The target was a protein-tyrosine-phosphatase from Sordariales.

Target sequence: MTQLTSPHHDNVSISQIEPNLYLGNIESSFSIPCLISHGIAALVSVSSTHHPEWSRPANRKLVPKENHYQFIPCEDSPTQDILFCLENICDFIDAHIGVPSVQQILSEVKPGEDGEDVLRREMGRRRRVLVHCDEGASRSPAIVIAYLMRRDKRSLRAAMKEVRARRSCVKPNRSFVEQLRVWERVGYKVWEDKEKQVPAEGYKRWLDKRDRKVNNQICLSDG

Starting minibinder: MTFLEKVYAKLPPEEKKIFRGYEKIISDLKDEIKKSSSKANKAELQHQLEQYQLNFSHFVKEVTQ

All structures and outcomes described here were predicted by a model, and none was measured in an experiment.

## Candidate 1

The binder's glutamate 15 went to arginine and isoleucine 25 to glutamate. Glu15 had rested on the target's Val102, and Ile25 on its Glu116, Leu119 and Arg120. The candidate ranked far worse than the starting sequence, and the model found no reliable pose. Plausibly, Glu25 removed hydrophobic cover from Leu119 while repelling Glu116.

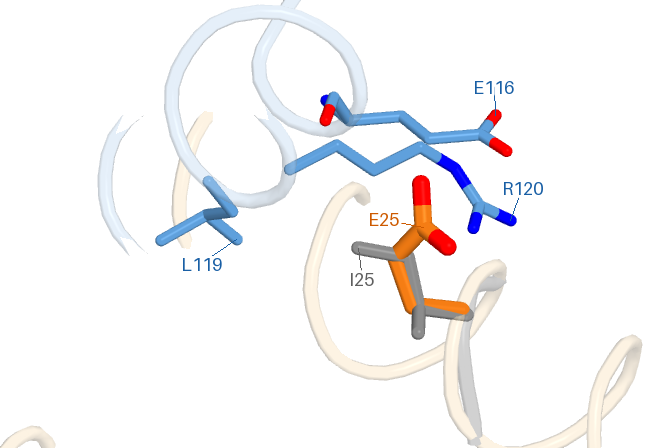
Isoleucine 25 (gray) to glutamate (orange), overlaid on the parent's pose, with target Glu116, Leu119 and Arg120 in blue. In every panel, a dashed line is a polar contact in that particular model; some don't hold up in repeat predictions, and the text doesn't count them.

## Candidate 2

Glutamate 14 became aspartate and lysine 24 became arginine. The originals had only grazed target Leu106 and Glu116, respectively. The ranking hardly moved, so the parent sequence stayed. Asp14 met Leu106 and Arg24 formed a salt bridge with Glu116, but binder Leu54 left target Val99, perhaps offsetting any gain.

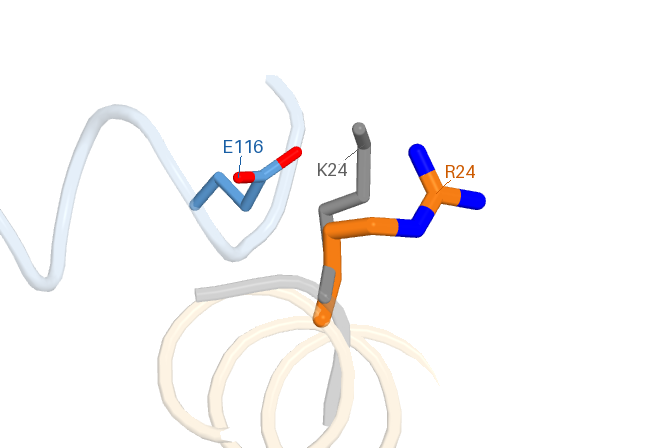
Lysine 24 to arginine, beside target Glu116.

## Candidate 3

The swaps were isoleucine 25 to aspartate, over target Glu116, Leu119 and Arg120, and lysine 61 to asparagine, where the lysine had just brushed target Asp152. The calculation strongly disfavored the pair and could not place the binder with confidence. A carboxylate again seemed a poor neighbor for Leu119 and Glu116.

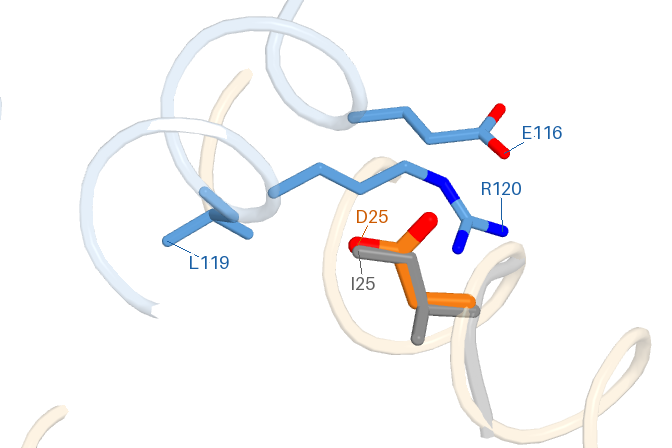
Isoleucine 25 to aspartate, overlaid on the parent's pose, with target Glu116, Leu119 and Arg120.

## Candidate 4

Isoleucine 18 went to methionine and tyrosine 22 to tryptophan. Both had touched target Leu119, and Ile18 also reached target Ile105. This candidate came out far behind in the prediction. The binder shifted to another surface, with Met18 against target Ser48, Pro73 and Glu75, and Trp22 against target Pro73 and Phe84. The new shapes may not have fitted around Leu119.

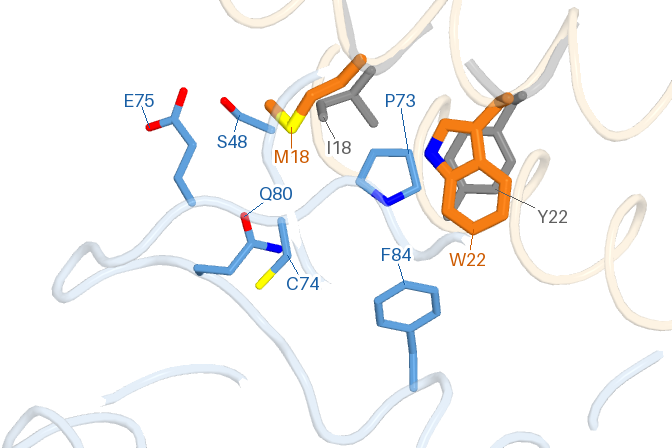
Isoleucine 18 to methionine and tyrosine 22 to tryptophan, with the parent overlaid on the candidate's pose, near target Ser48, Pro73, Glu75 and Phe84.

## Candidate 5

Isoleucine 25, still over target Leu119, became lysine, and histidine 47 became tyrosine. His47 had lain against target Pro19 and Arg128, hydrogen bonding to the proline's backbone and to the arginine. By the model, binding was much less likely, and no dependable pose emerged. That either charge fared badly at position 25 suggested a need for hydrophobicity, although Tyr47 could also have been responsible here.

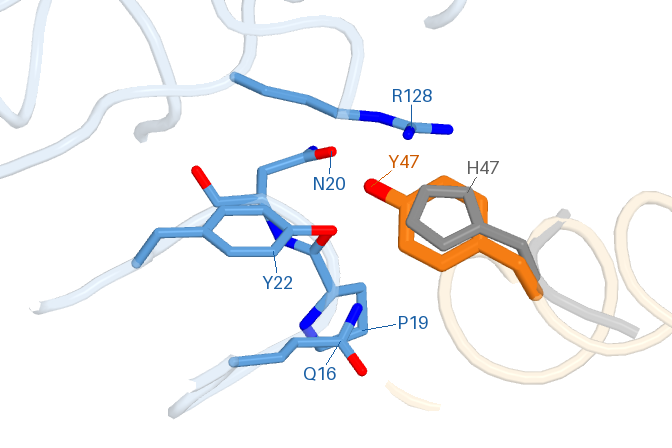
Histidine 47 to tyrosine, overlaid on the parent's pose, near target Pro19, Asn20 and Arg128.

## Candidate 6

Glutamate 50 went to glutamine and glutamine 51 to methionine. Glu50 had scarcely reached target Pro19, while Gln51 touched target Pro19 and Met123 and hydrogen bonded to target Asn20. The prediction came out level, and neither swap was kept. Gln50 settled on Pro19, and Met51 on Pro19, Asn20 and Met123. Added packing may have balanced the lost hydrogen bond.

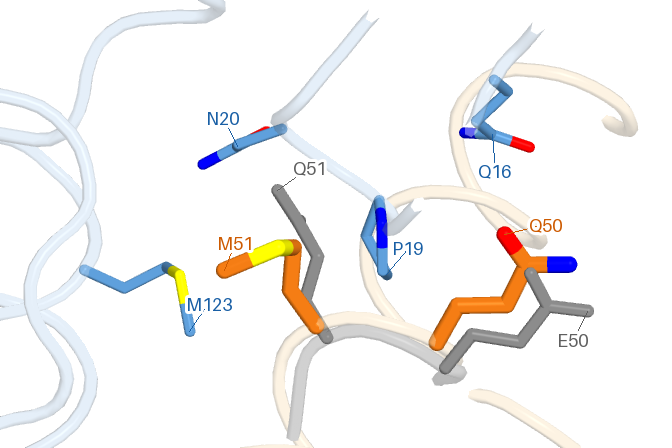
Glutamine 51 to methionine and glutamate 50 to glutamine, with target Gln16, Pro19, Asn20 and Met123.

## Candidate 7

Isoleucine 18, on target Ile105 and Leu119, became leucine, and glutamate 50, at the fringe of target Pro19, became serine. Expected affinity was about unchanged, and the parent sequence stood. Leu18 retained its partners and added target Leu106, and Ser50 met Pro19, although binder Tyr52 and Leu54 lost some packing. A similarly sized aliphatic residue appeared acceptable at position 18.

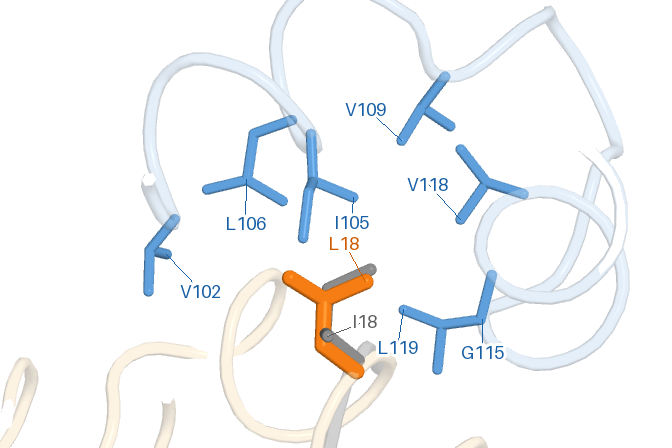
Isoleucine 18 to leucine, among target Ile105, Leu106 and Leu119.

## Candidate 8

The swaps were isoleucine 18 to tyrosine and tyrosine 22 to valine, both at positions that had touched target Leu119. The candidate ranked much worse, with no trustworthy placement. Moving the ring may have crowded position 18 and left a gap at 22, but these effects were not separated.

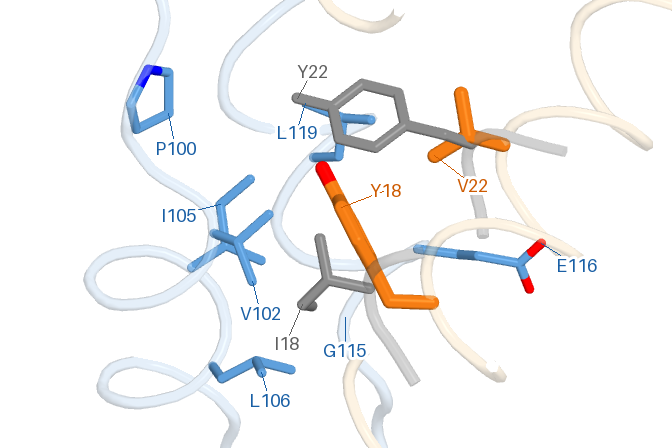
Isoleucine 18 to tyrosine and tyrosine 22 to valine, near target Val102, Ile105 and Leu119.

## Candidate 9

Glutamates 15 and 23 each went to lysine. Glu15 had leaned on target Val102, whereas Glu23 had no consistent partner. The calculation showed no real preference, so the parent sequence remained. Lys15 spanned target Val102 and Leu106, and Lys23 stayed free. This tolerance of positive charge at 15 pointed toward Glu25 as the likelier problem in candidate 1.

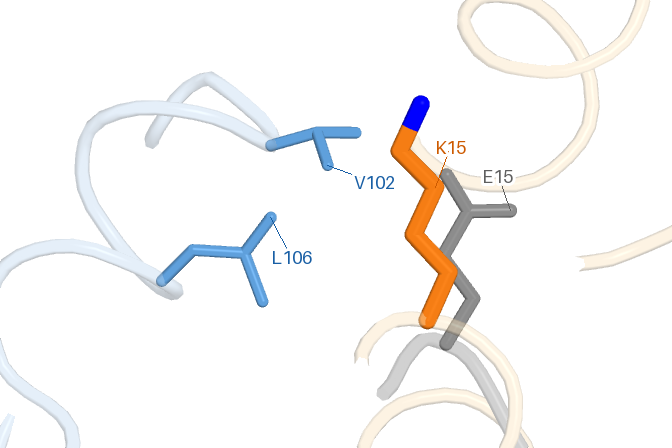
Glutamate 15 to lysine, with target Val102 and Leu106.

## Candidate 10

Leucine 54 became phenylalanine and histidine 58 became lysine. Both had contacted target Val99, and His58 also touched target Arg151. The candidate came out far ahead in the prediction and became the parent sequence.

Phe54 spread across target Glu18, Pro19 and Val99. Lys58 kept Val99 and formed a salt bridge with target Asp152, despite lying near the positive Arg151. The broad ring probably covered more surface than leucine could, while lysine offered both a nonpolar stem and a charged tip. Either swap, or both, could have supplied the gain.

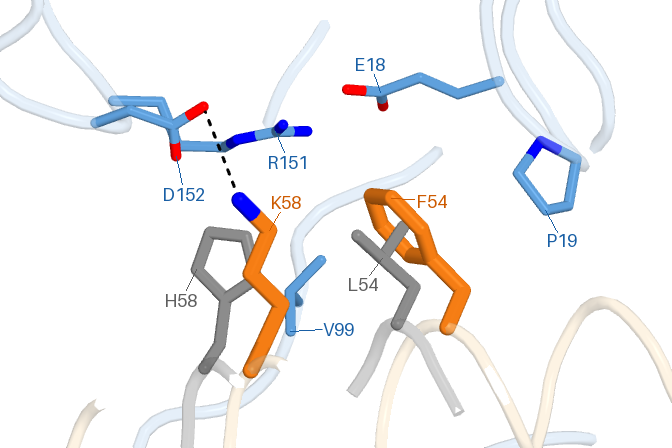
Leucine 54 to phenylalanine and histidine 58 to lysine, with target Glu18, Pro19, Val99, Arg151 and Asp152.

## Candidate 11

Glutamates 50 and 62 each went to arginine. Glu50 had skimmed target Gln16 and Pro19, while Glu62 sat against target Ser101 and Val102, hydrogen bonded to the valine's backbone. These swaps were expected to reduce affinity sharply, and the pose became uncertain. Val102 lay at the start of a helix, where exposed backbone amides generally suit a carboxylate, so Arg62 was the likelier culprit.

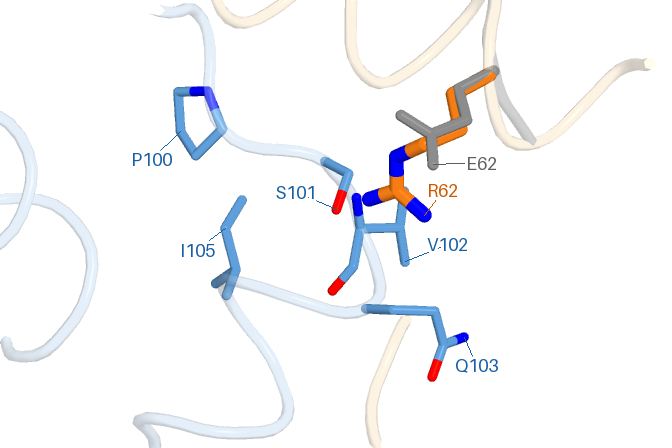
Glutamate 62 to arginine, overlaid on the parent's pose, near target Ser101, Val102 and Gln103.

## Candidate 12

Lysine 17, against target Asp114, became asparagine, and phenylalanine 54, across target Glu18, Pro19 and Val99, became serine. The result fell far behind the parent sequence in the prediction, without a convincing pose. Serine presumably left the ring's patch uncovered, though removing a positive charge near Asp114 may also have mattered.

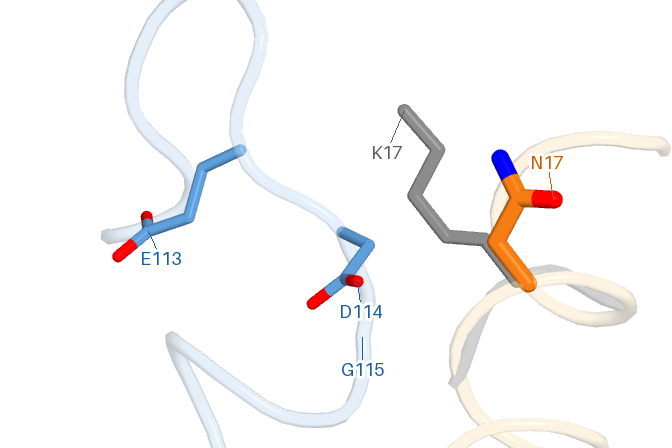
Lysine 17 to asparagine, overlaid on the parent's pose, with target Glu113, Asp114 and Gly115.

## Candidate 13

Glutamate 15 went to lysine and glutamine 51 to tyrosine. Glu15 had touched target Val102, and Gln51 had lain on target Asn20 and Met123, hydrogen bonding to the asparagine. The calculation favored this candidate, and both swaps entered the parent sequence.

Lys15 again added target Leu106. Tyr51 reached target Asn20, Gly98, Met123 and Arg126 and hydrogen bonded to the Gly98 backbone. Binder Asn55 also bonded to that backbone, and both it and binder Tyr22 gained contact with Met123. Since Lys15 had appeared in a neutral candidate, tyrosine's combined ring and hydroxyl seemed the likelier explanation, but it was never tested alone.

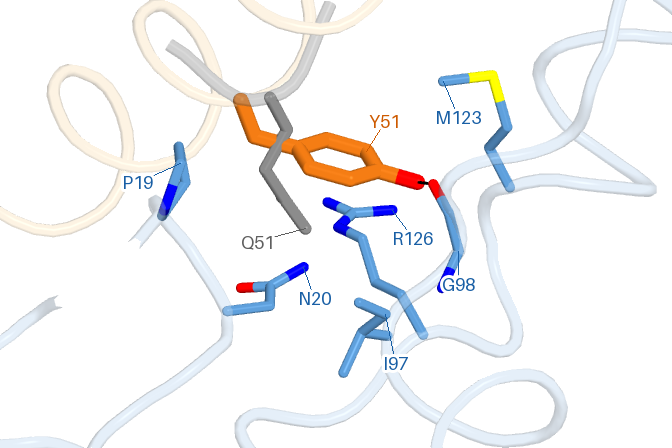
Glutamine 51 to tyrosine, among target Asn20, Gly98, Met123 and Arg126.

## Candidate 14

Histidine 47 became tryptophan and asparagine 55 became leucine. His47 had hydrogen bonded to the target's Pro19 backbone, Asn20 and Arg128; Asn55 had bonded to its Gly98 backbone and touched its Met123. The model made binding far less likely.

Trp47 lay against target His38, Gly39 and Arg128, and Leu55 against target Val99. Neither preserved the hydrogen bonds, and binder Tyr51 lost its hold on Gly98. Hydrophobic contact apparently could not replace that polar network.

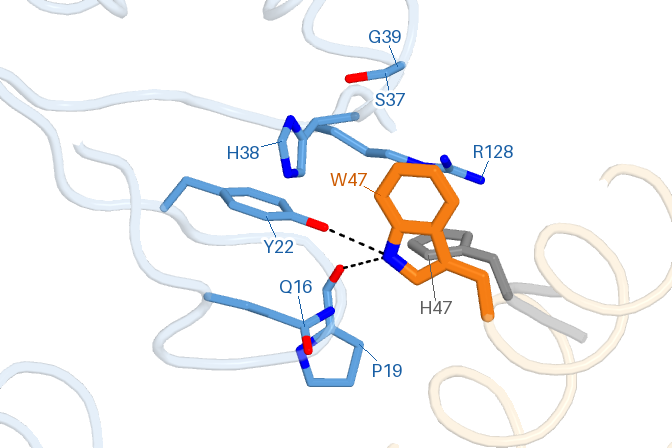
Histidine 47 to tryptophan, near target Pro19, His38, Gly39 and Arg128.

## Candidate 15

Histidine 47 went to asparagine and asparagine 55 to tryptophan, replacing the residues bonded to the target backbone at Pro19 and Gly98. The candidate ranked worse than the parent sequence.

Asn47 preserved the Pro19 bond and made one to target Gln16. Trp55 covered target Val99, Pro100, Glu122, Met123 and Arg126, yet neither it nor binder Tyr51 bonded to Gly98. Keeping a polar residue at 47 may explain why the drop was milder than in candidate 14.

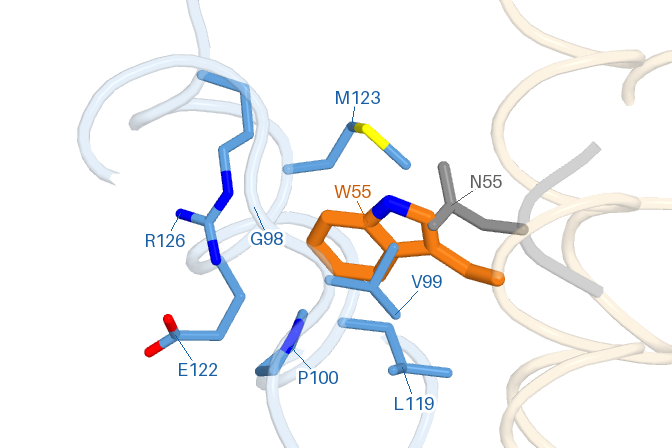
Asparagine 55 to tryptophan, with target Gly98, Val99, Pro100, Glu122, Met123 and Arg126.

## Candidate 16

Aspartate 28 became asparagine and tyrosine 52 became glutamate. Asp28 had formed a salt bridge with target Arg120 while lying near the like charge of target Glu116, and Tyr52 had rested on target Met123. The calculation heavily disfavored the pair, and no firm pose was found. A charge beside Met123, the lost salt bridge, or both could have been responsible.

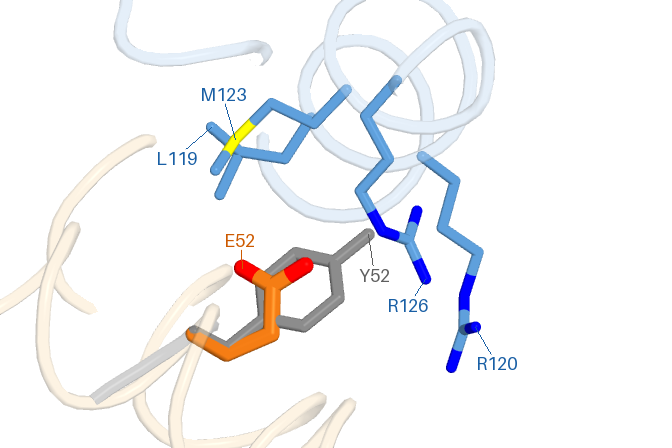
Tyrosine 52 to glutamate, overlaid on the parent's pose, near target Leu119, Arg120, Met123 and Arg126.

## The resulting design

Candidate 13 was best overall and ranked far better than the start. It carried glutamate 15 to lysine, glutamine 51 to tyrosine, leucine 54 to phenylalanine and histidine 58 to lysine.

Final sequence: MTFLEKVYAKLPPEKKKIFRGYEKIISDLKDEIKKSSSKANKAELQHQLEYYQFNFSKFVKEVTQ

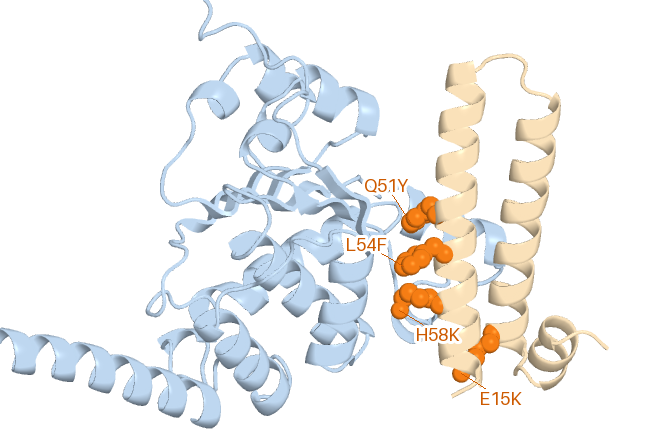
The whole final complex, with the target pale blue, the binder pale orange and the side chains that differ from the start as orange spheres.

## What the predictions favored

On the binder's second helix, the predictions favored hydrophobic cover for target Ile105 and Leu119: isoleucine or leucine at 18, tyrosine at 22 and isoleucine at 25. On the third, they favored aromatic residues, with Phe54 over target Pro19 and Val99, and Tyr51 and Tyr52 against target Met123.

The preferred polar residues had specific partners. Binder His47, Asn55 and Glu62 bonded to the target backbone at Pro19, Gly98 and Val102, respectively, while binder Asp28 and Lys58 paired with target Arg120 and Asp152. Binder positions 14, 15, 23, 24 and 50 each accepted some change with little effect.

Disfavored candidates put charge at 25 or 52, reshaped 18 and 22 together, shrank 54, reversed the charge at 62, or traded hydrogen bonds at 47 and 55 for bulk. Because every candidate carried paired swaps, these preferences for individual positions remained inferences.